A tyrosine on one of the target's helices, flanked by a histidine and a lysine, marked the site that an 82-residue minibinder was modelled against. The target was SarZ, a bacterial helix-turn-helix transcriptional regulator. All structures and all shifts in binding described here were computed, and none was checked by experiment.

Target sequence: MIHFPSKFEDAHQSIGYLFIKVYHLWHRDMKQALKKLDLTHPQFVILTSLGYLSQYNQEVTQVMIAKHSDVDVMTVSTILKNLQKGNLISRTASLTDTRSKVVSLTLQGKRLLDEAVPIVESIDESFFSTLKEQQEDLRLLLLRIALKEGNA

Starting binder, the first baseline: MRRRREELDEEIERDLREFQREYNELMRRARENGALASIAAFLNGAPIDPDDDNSMLIIEFAEFGVVVAAYMAYVLMWLAKR

Computed backbone of the complex, before any changes:
Amino acid sequence: MIHFPSKFEDAHQSIGYLFIKVYHLWHRDMKQALKKLDLTHPQFVILTSLGYLSQYNQEVTQVMIAKHSDVDVMTVSTILKNLQKGNLISRTASLTDTRSKVVSLTLQGKRLLDEAVPIVESIDESFFSTLKEQQEDLRLLLLRIALKEGNA
Amino acid sequence: MRRRREELDEEIERDLREFQREYNELMRRARENGALASIAAFLNGAPIDPDDDNSMLIIEFAEFGVVVAAYMAYVLMWLAKR
């Protein structure tokens, strides 16, 4: 029998276990809400990234979306092809680099994103409301951890 | 001490039943969409084909698998200590 090397006697003492469990619960609620719009969570993430980048850039490419969303570029390409089949985005050749494809929201994609964002924000508000006044504390702690990688 | 372990065991059992229901729903959709071969190829190391009509379902399956694998790593640590 192999001795298991965990220093914790209770799973609830492990921040890692709690993080994965909280993520699963949050992600489940998110998926259920987005399903009503016939939208998966990965599709929402990519649409949101495209919408954000489009505010600040004349041309948005797949590489830019991958960097912004922190999603592997091959996975982004797959999601974008799916979104294009649903008429939510379009892809055209870049005017400055014919090997690059410019990604744009269609009118239908913009309308779907406008509907989805408030729903996602409502899910966040509902999911974290159990923390009451401490929600802001959690946000600041999560931000500190998230910025650790970006400060490199 | 024994009461806390029983409550944790019940929590884990509920979580596993939820994962099983989610797995069953994904597999139902895979069967309905003819995606079983694509999922098998993915599990054997094939990259996701962007031109596969089932590619989004494969991404959802992979997403679920990461969560379950991470969860099970922690659960197996606790079961090994029993």
């Amino acid at each position: 029998m192999i001795h298991f090397p965990s220093k914790f006697e209770d799973a609830h003492q492990s921040i890692g276990y709690l993080f994965i469990k909280v993520y699963h619960l949050w992600h489940r609620d998110m998926k259920q809400a987005l399903k009503k719009l016939d939208l998966t969570h990965p599709q929402f993430v990519i649409l949101t990234s495209l919408g954000y980048l489009s505010q600040y850039n004349q041309e948005v490419t797949q590489v830019m979306i991958a960097k912004h969303s922190d999603v592997d570029v091959m996975t982004v390409s797959t999601i974008l092809k799916n979104l294009q089949k649903g008429n939510l985005i379009s892809r055209t050749a870049s005017l400055t680099d014919t090997r690059s494809k410019v990604v744009s929201l269609t009118l239908q994609g913009k309308r779907l994103l406008d509907e989805a964002v408030p729903i996602v924000e409502s899910i966040d508000e509902s999911f974290f409301s159990t923390l009451k006044e401490q929600q802001e504390d959690l946000r600041l702690l999560l931000l500190r951890i998230a910025l650790k990688e970006g400060n490199a | 001490m024994r009461r806390r372990r029983e409550e944790l065991d019940e929590e884990i059992e509920r979580d596993l039943r939820e994962f099983q229901r989610e797995y069953n729903e994904l597999m139902r959709r895979a069967r309905e969409n003819g995606a079983l071969a694509s999922i098998a190829a993915f599990l054997n190391g094939a990259p996701i084909d962007p031109d596969d009509d089932n590619s989004m379902l494969i991404i959802e399956f992979a997403e679920f698998g990461v969560v379950v694998a991470a969860y099970m790593a922690y659960v197996l640590m606790w079961l090994a200590k029993r």

The first variant swapped E to Y at position 25 and W to R at position 78, and was predicted to bind much more weakly. In helix 3, W78 had rested against target F8, E9, D10 and A11, whereas E25 in helix 1 only grazed the target. No reliable complex emerged, so damage from replacing the broad ring with a flexible, charged chain could only be inferred.

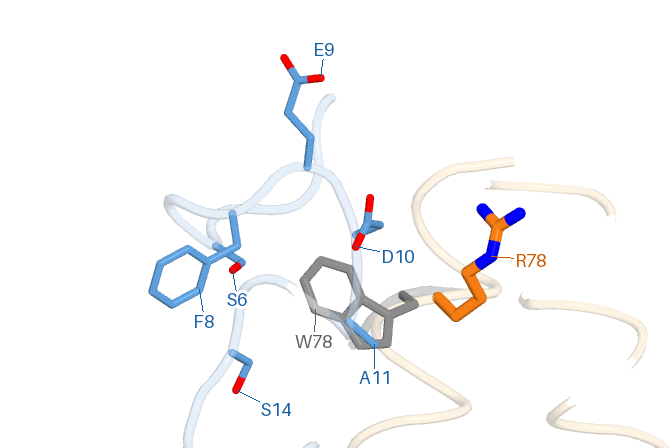
W to R at binder position 78 beside target F8, D10 and A11, with the old side chain gray, the new one orange and target residues blue. Each close-up shows one of several predicted models, with close polar atoms joined by dashes; the description keeps to bonds found in a majority of the models.

Swapping P to T at position 50, D to N at 52, M to E at 56 and Y to F at 74 was expected to reduce affinity sharply. Loop residue P50 had lain against target T78 and K81, and M56 in helix 3 against target Q43, I79 and N82. The binding mode became uncertain, perhaps because a charge suited the spot beside I79 poorly.

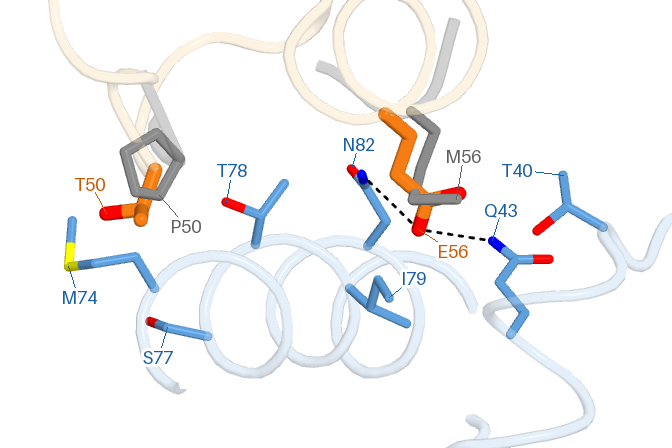
M to E at binder position 56 and P to T at 50, near target Q43, T78, I79 and N82.

Weaker binding was predicted for L to Y at position 8, E to M at 25, D to S at 52 and S to D at 55. In helix 1, residue 8 shifted from target A11 to H12. The new S52 backbone and D55 formed hydrogen bonds to target K85 and N82, respectively, but binder P50 left target T78. These mixed changes offered no clear explanation.

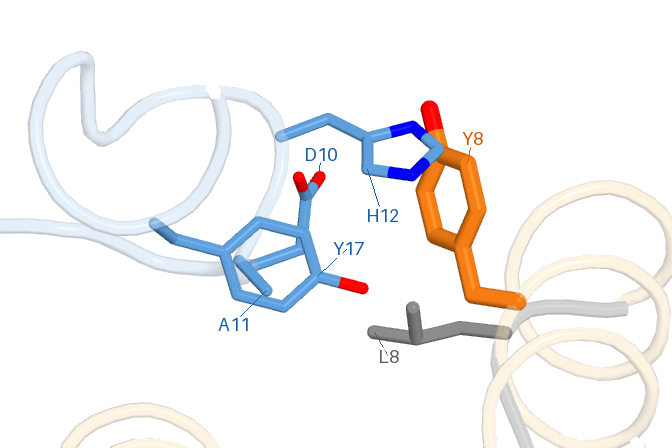
L to Y at binder position 8, near target A11 and H12.

A variant with L to V at position 8 and W to F at 78 was predicted to bind more tightly, and became the baseline. V8 touched target H12, while F78 kept target D10 and A11 and traded F8 and E9 for S14. Binder Y71 also gained a hydrogen bond to target Y17. Smaller nonpolar side chains may have let the helices settle better, though neither swap was tested alone.

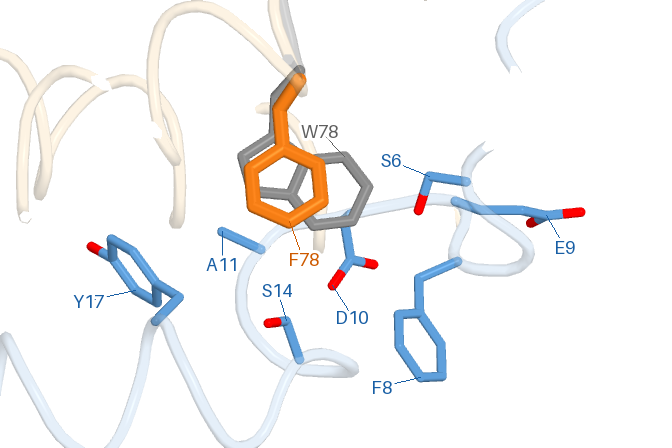
W to F at binder position 78, near target F8, D10, A11 and S14.

The swaps E to K at position 11, I to F at 12, E to Q at 18 and A to L at 80 were expected to reduce affinity greatly. In helix 1, E11 had hydrogen-bonded to target H12 and Y17 and formed a salt bridge with K21, while E18 paired with target R28. The variant could not be placed reliably; removing both acids and facing a lysine with another lysine was a plausible cause.

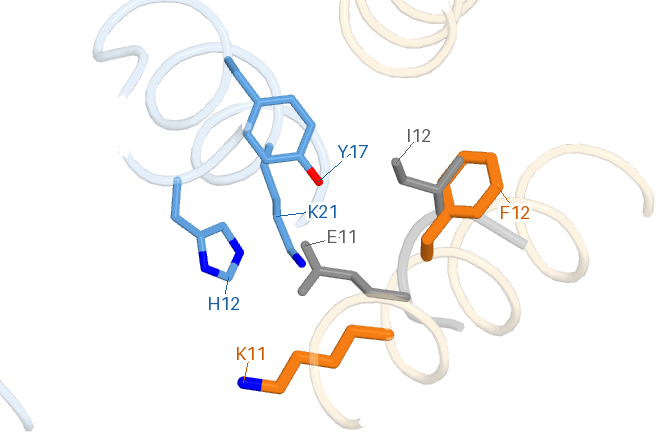
E to K at binder position 11 and I to F at 12, near target H12, Y17 and K21.

With E to H at position 11, E to T at 18, D to E at 51 and D to K at 53, predicted binding was again far weaker. H11 merely rested against target H12, and T18 hardly reached target R28. In the loop, E51 paired with target K81 and K85, but K53 lost the old aspartate's bridge to K85. The loss of acids opposite a basic surface probably outweighed the gain.

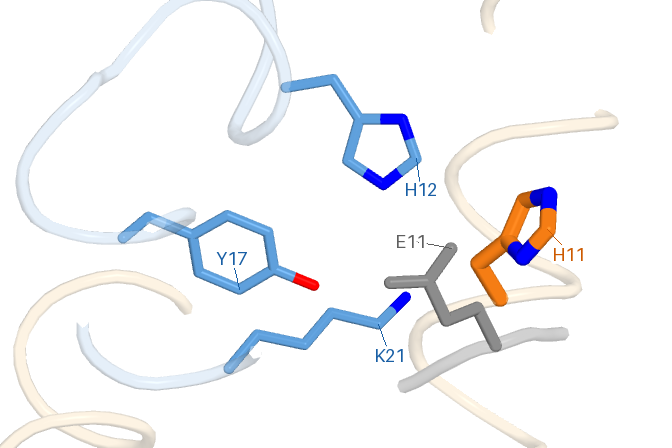
E to H at binder position 11, near target H12, Y17 and K21.

Next came E to K at position 18, D to Q at 51, D to E at 53 and F to Y at 78, expected to reduce affinity steeply. The swaps reversed the charge opposite target R28, neutralized the partner of target K81 and added a hydroxyl to the ring by target A11. Without a dependable model of the complex, their effects could not be separated.

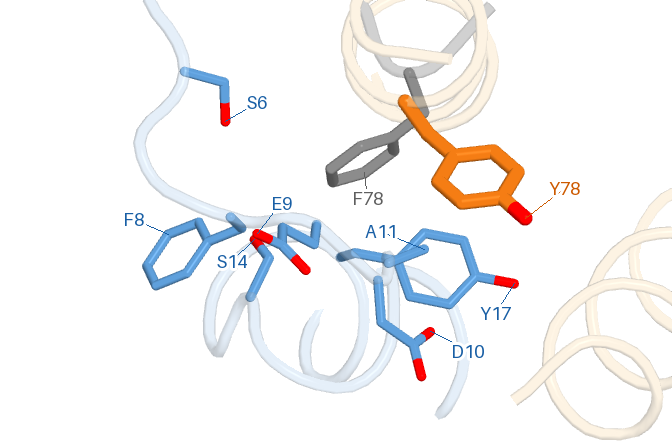
F to Y at binder position 78, near target D10, A11 and S14.

The variant carrying P to Q at position 50, M to E at 56, Y to L at 71 and K to H at 81 was predicted to bind far more weakly. Q50 hydrogen-bonded to target S77, and E56 to target Q43 and N82, but E56 abandoned target I79. Farther along helix 3, L71 lost the hydrogen bond to target Y17, and H81 the one to the target's F8 backbone. Binder E11 also lost its bridge to target K21. The new polar contacts apparently did not make up for the old ones.

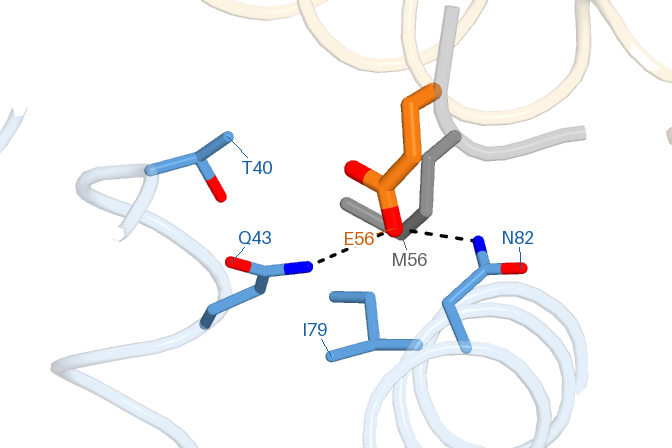
M to E at binder position 56, near target Q43, I79 and N82.

A large drop in affinity was expected from D to Y at position 15, Y to Q at 74, F to N at 78 and R to Y at 82. D15 in helix 1 had paired with target K21, and Y74 in helix 3 had covered target G16 and Y17. No trustworthy arrangement was found, plausibly because that charge pair disappeared along with the aromatic surfaces at 74 and 78.

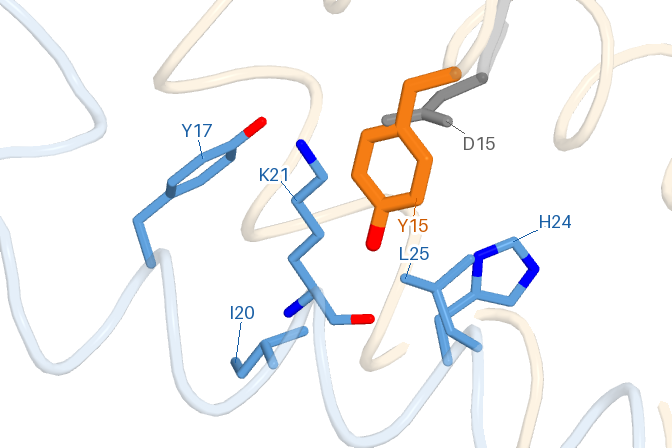
D to Y at binder position 15, near target Y17, K21 and H24.

In helix 3, M to V at position 56 with V to F at 67 was predicted to weaken binding. The shorter V56 touched target T40 and N82 but no longer Q43 or I79. F67 moved from target Y23 to I20 and H24, and binder E22 and E63 lost their bonds to target K31 and H27. Too little reach at 56, or too bulky a ring at 67, may have disturbed the fit.

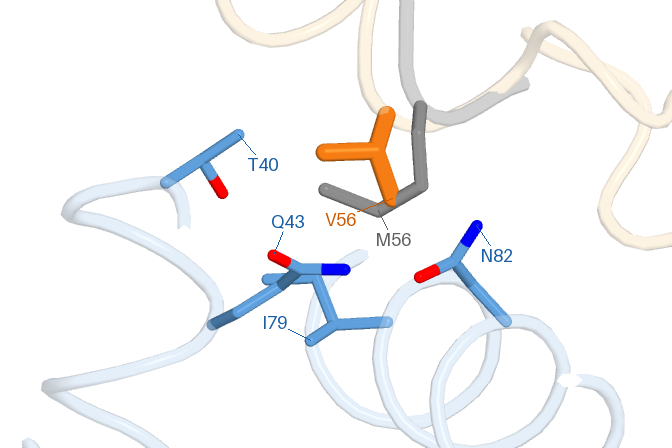
M to V at binder position 56, near target T40, Q43, I79 and N82.

Swapping R to I at position 4, E to S at 18, I to M at 48 and A to L at 70 was expected to reduce affinity. Helix 1 lost the salt bridges from R4 to target D10 and from E18 to target R28, where S18 offered only a hydrogen bond. M48 reached target T78 and L70 stayed against target I20. The lost charge pairs seemed the likeliest cause, despite a new one between binder E25 and target K35.

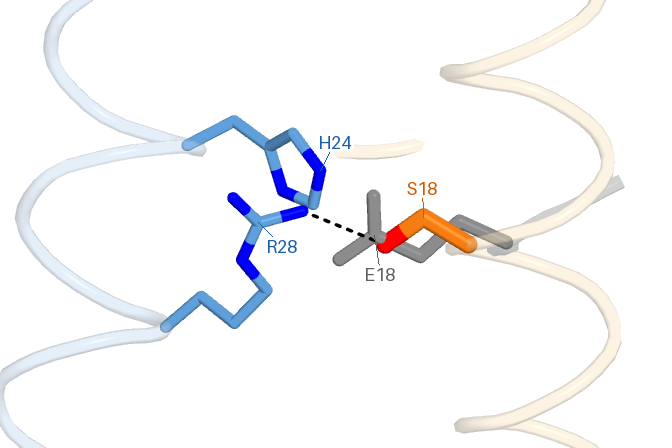
E to S at binder position 18, near target H24 and R28.

Tighter binding was predicted for E to D at position 25, I to L at 48, S to G at 55 and V to L at 67, and this variant became the baseline. In the loop, L48 lay against target T75 and T78, which isoleucine had at most brushed. L67 kept target Y23 and added H24, while D25 and G55 made little or no contact. Fuller nonpolar packing was a reasonable explanation, although binder Y71 lost its hydrogen bond to target Y17.

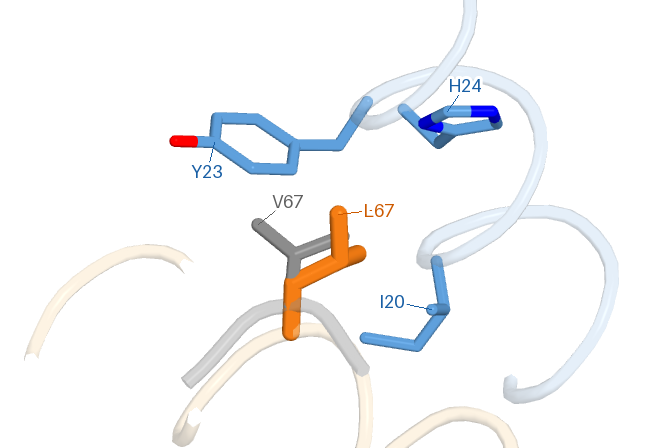
V to L at binder position 67, near target I20, Y23 and H24.

The combination of E to Q at position 11, D to Q at 15, D to Q at 49 and A to T at 70 was predicted to bind much more weakly. Q11 kept a hydrogen bond to target H12 but not Y17, and Q15 turned to target H24. Both salt bridges to target K21 vanished, while residues 49 and 70 kept their partners. This suggested that neutral amides could not stand in for the acids.

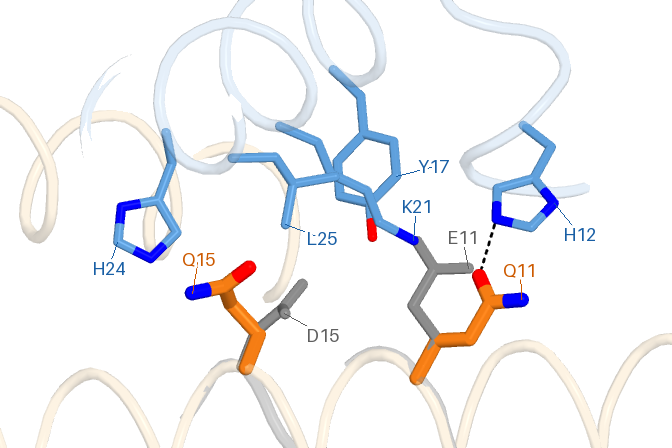
E to Q at binder position 11 and D to Q at 15, near target H12, Y17, K21 and H24.

Affinity was expected to fall heavily with E to L at position 18, D to E at 51, M to A at 56 and F to D at 78. These swaps removed the acid facing target R28, shortened the side chain by target I79 and replaced a ring with a negative charge beside target D10. Any of these might have contributed, but the complex was too uncertain to tell.

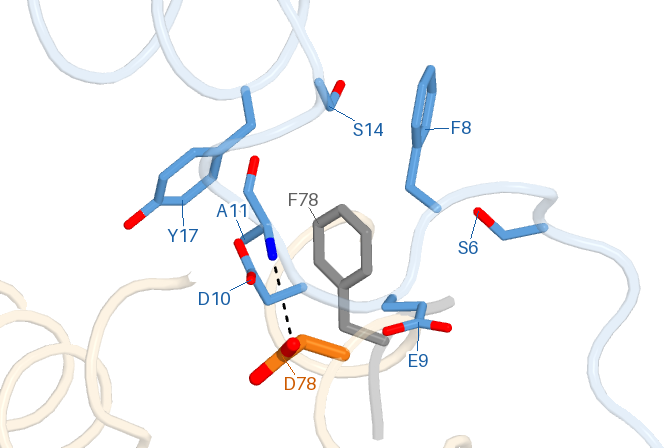
F to D at binder position 78, near target D10, A11, S14 and Y17.

A variant with L to M at position 48 and L to S at 67 was predicted to bind far more weakly. M48 kept target T78 and exchanged T75 for M74. S67 scarcely reached target Y23 and left H24, which also lost its hydrogen bond to binder E18. A small polar residue probably left those rings poorly covered, though the swap at 48 could have contributed.

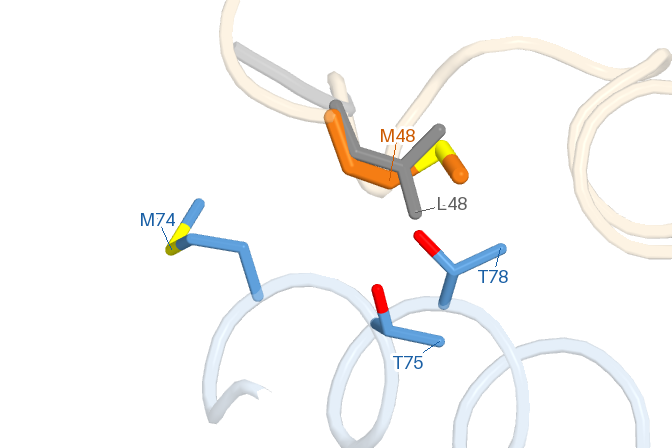
L to M at binder position 48, near target M74, T75 and T78.

The swaps M to S at position 1, F to H at 42, G to L at 65 and L to R at 79 were expected to enhance affinity, and were kept. None of these positions, at the N terminus and in helices 2 and 3, touched the target steadily before or after. Binder Y71 regained its hydrogen bond to target Y17, while binder L48 left target T78 and binder K81 lay less closely against target S6. Direct contacts did not explain the gain; leucine, which favors helices more than glycine does, may have steadied helix 3.

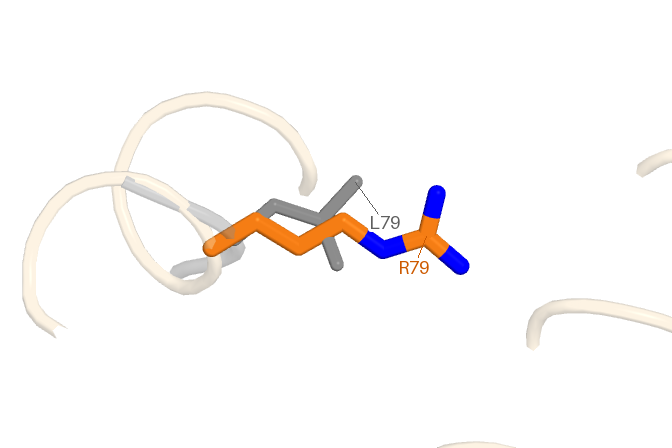
L to R at binder position 79, with no target residue close enough to be drawn.

This variant was the best overall and was predicted to bind far more tightly than the starting design. It carried the new residues S1, V8, D25, H42, L48, G55, L65, L67, F78 and R79.

Final binder: SRRRREEVDEEIERDLREFQREYNDLMRRARENGALASIAAHLNGAPLDPDDDNGMLIIEFAEFLVLVAAYMAYVLMFRAKR

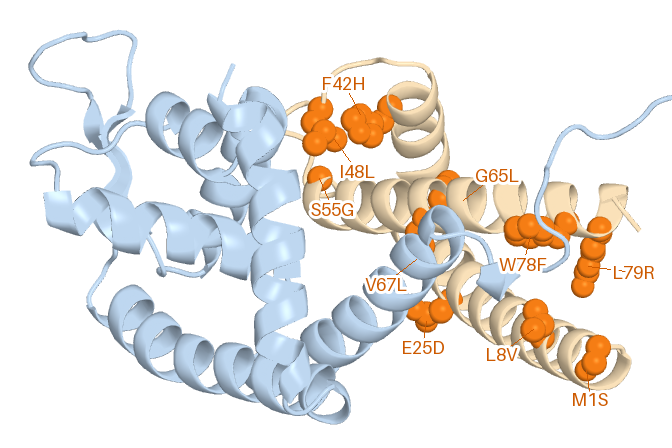
The whole final complex, with the target pale blue, the binder pale orange and side chains that differ from the start as orange spheres.

The predictions favored acids opposite the target's basic residues: binder E11 and D15 for K21, E18 for R28, E22 for K31, and D51 and D53 for K81 and K85, with binder R4 answering target D10. They also favored well-fitted nonpolar side chains: binder L48 by target T75, M56 and I59 around target I79, L67 against target Y23 and H24, and F78 by target A11 and S14. Binder Y71 and Y74 covered target Y17, and binder K81 bonded to the backbone of the target's N-terminal loop. Because swaps always came in groups, each preference remained an inference. The predictions argued against neutralizing or reversing the interface acids, shortening or charging residue 56, placing serine or a bulky ring at 67, and introducing a polar or charged residue at 78.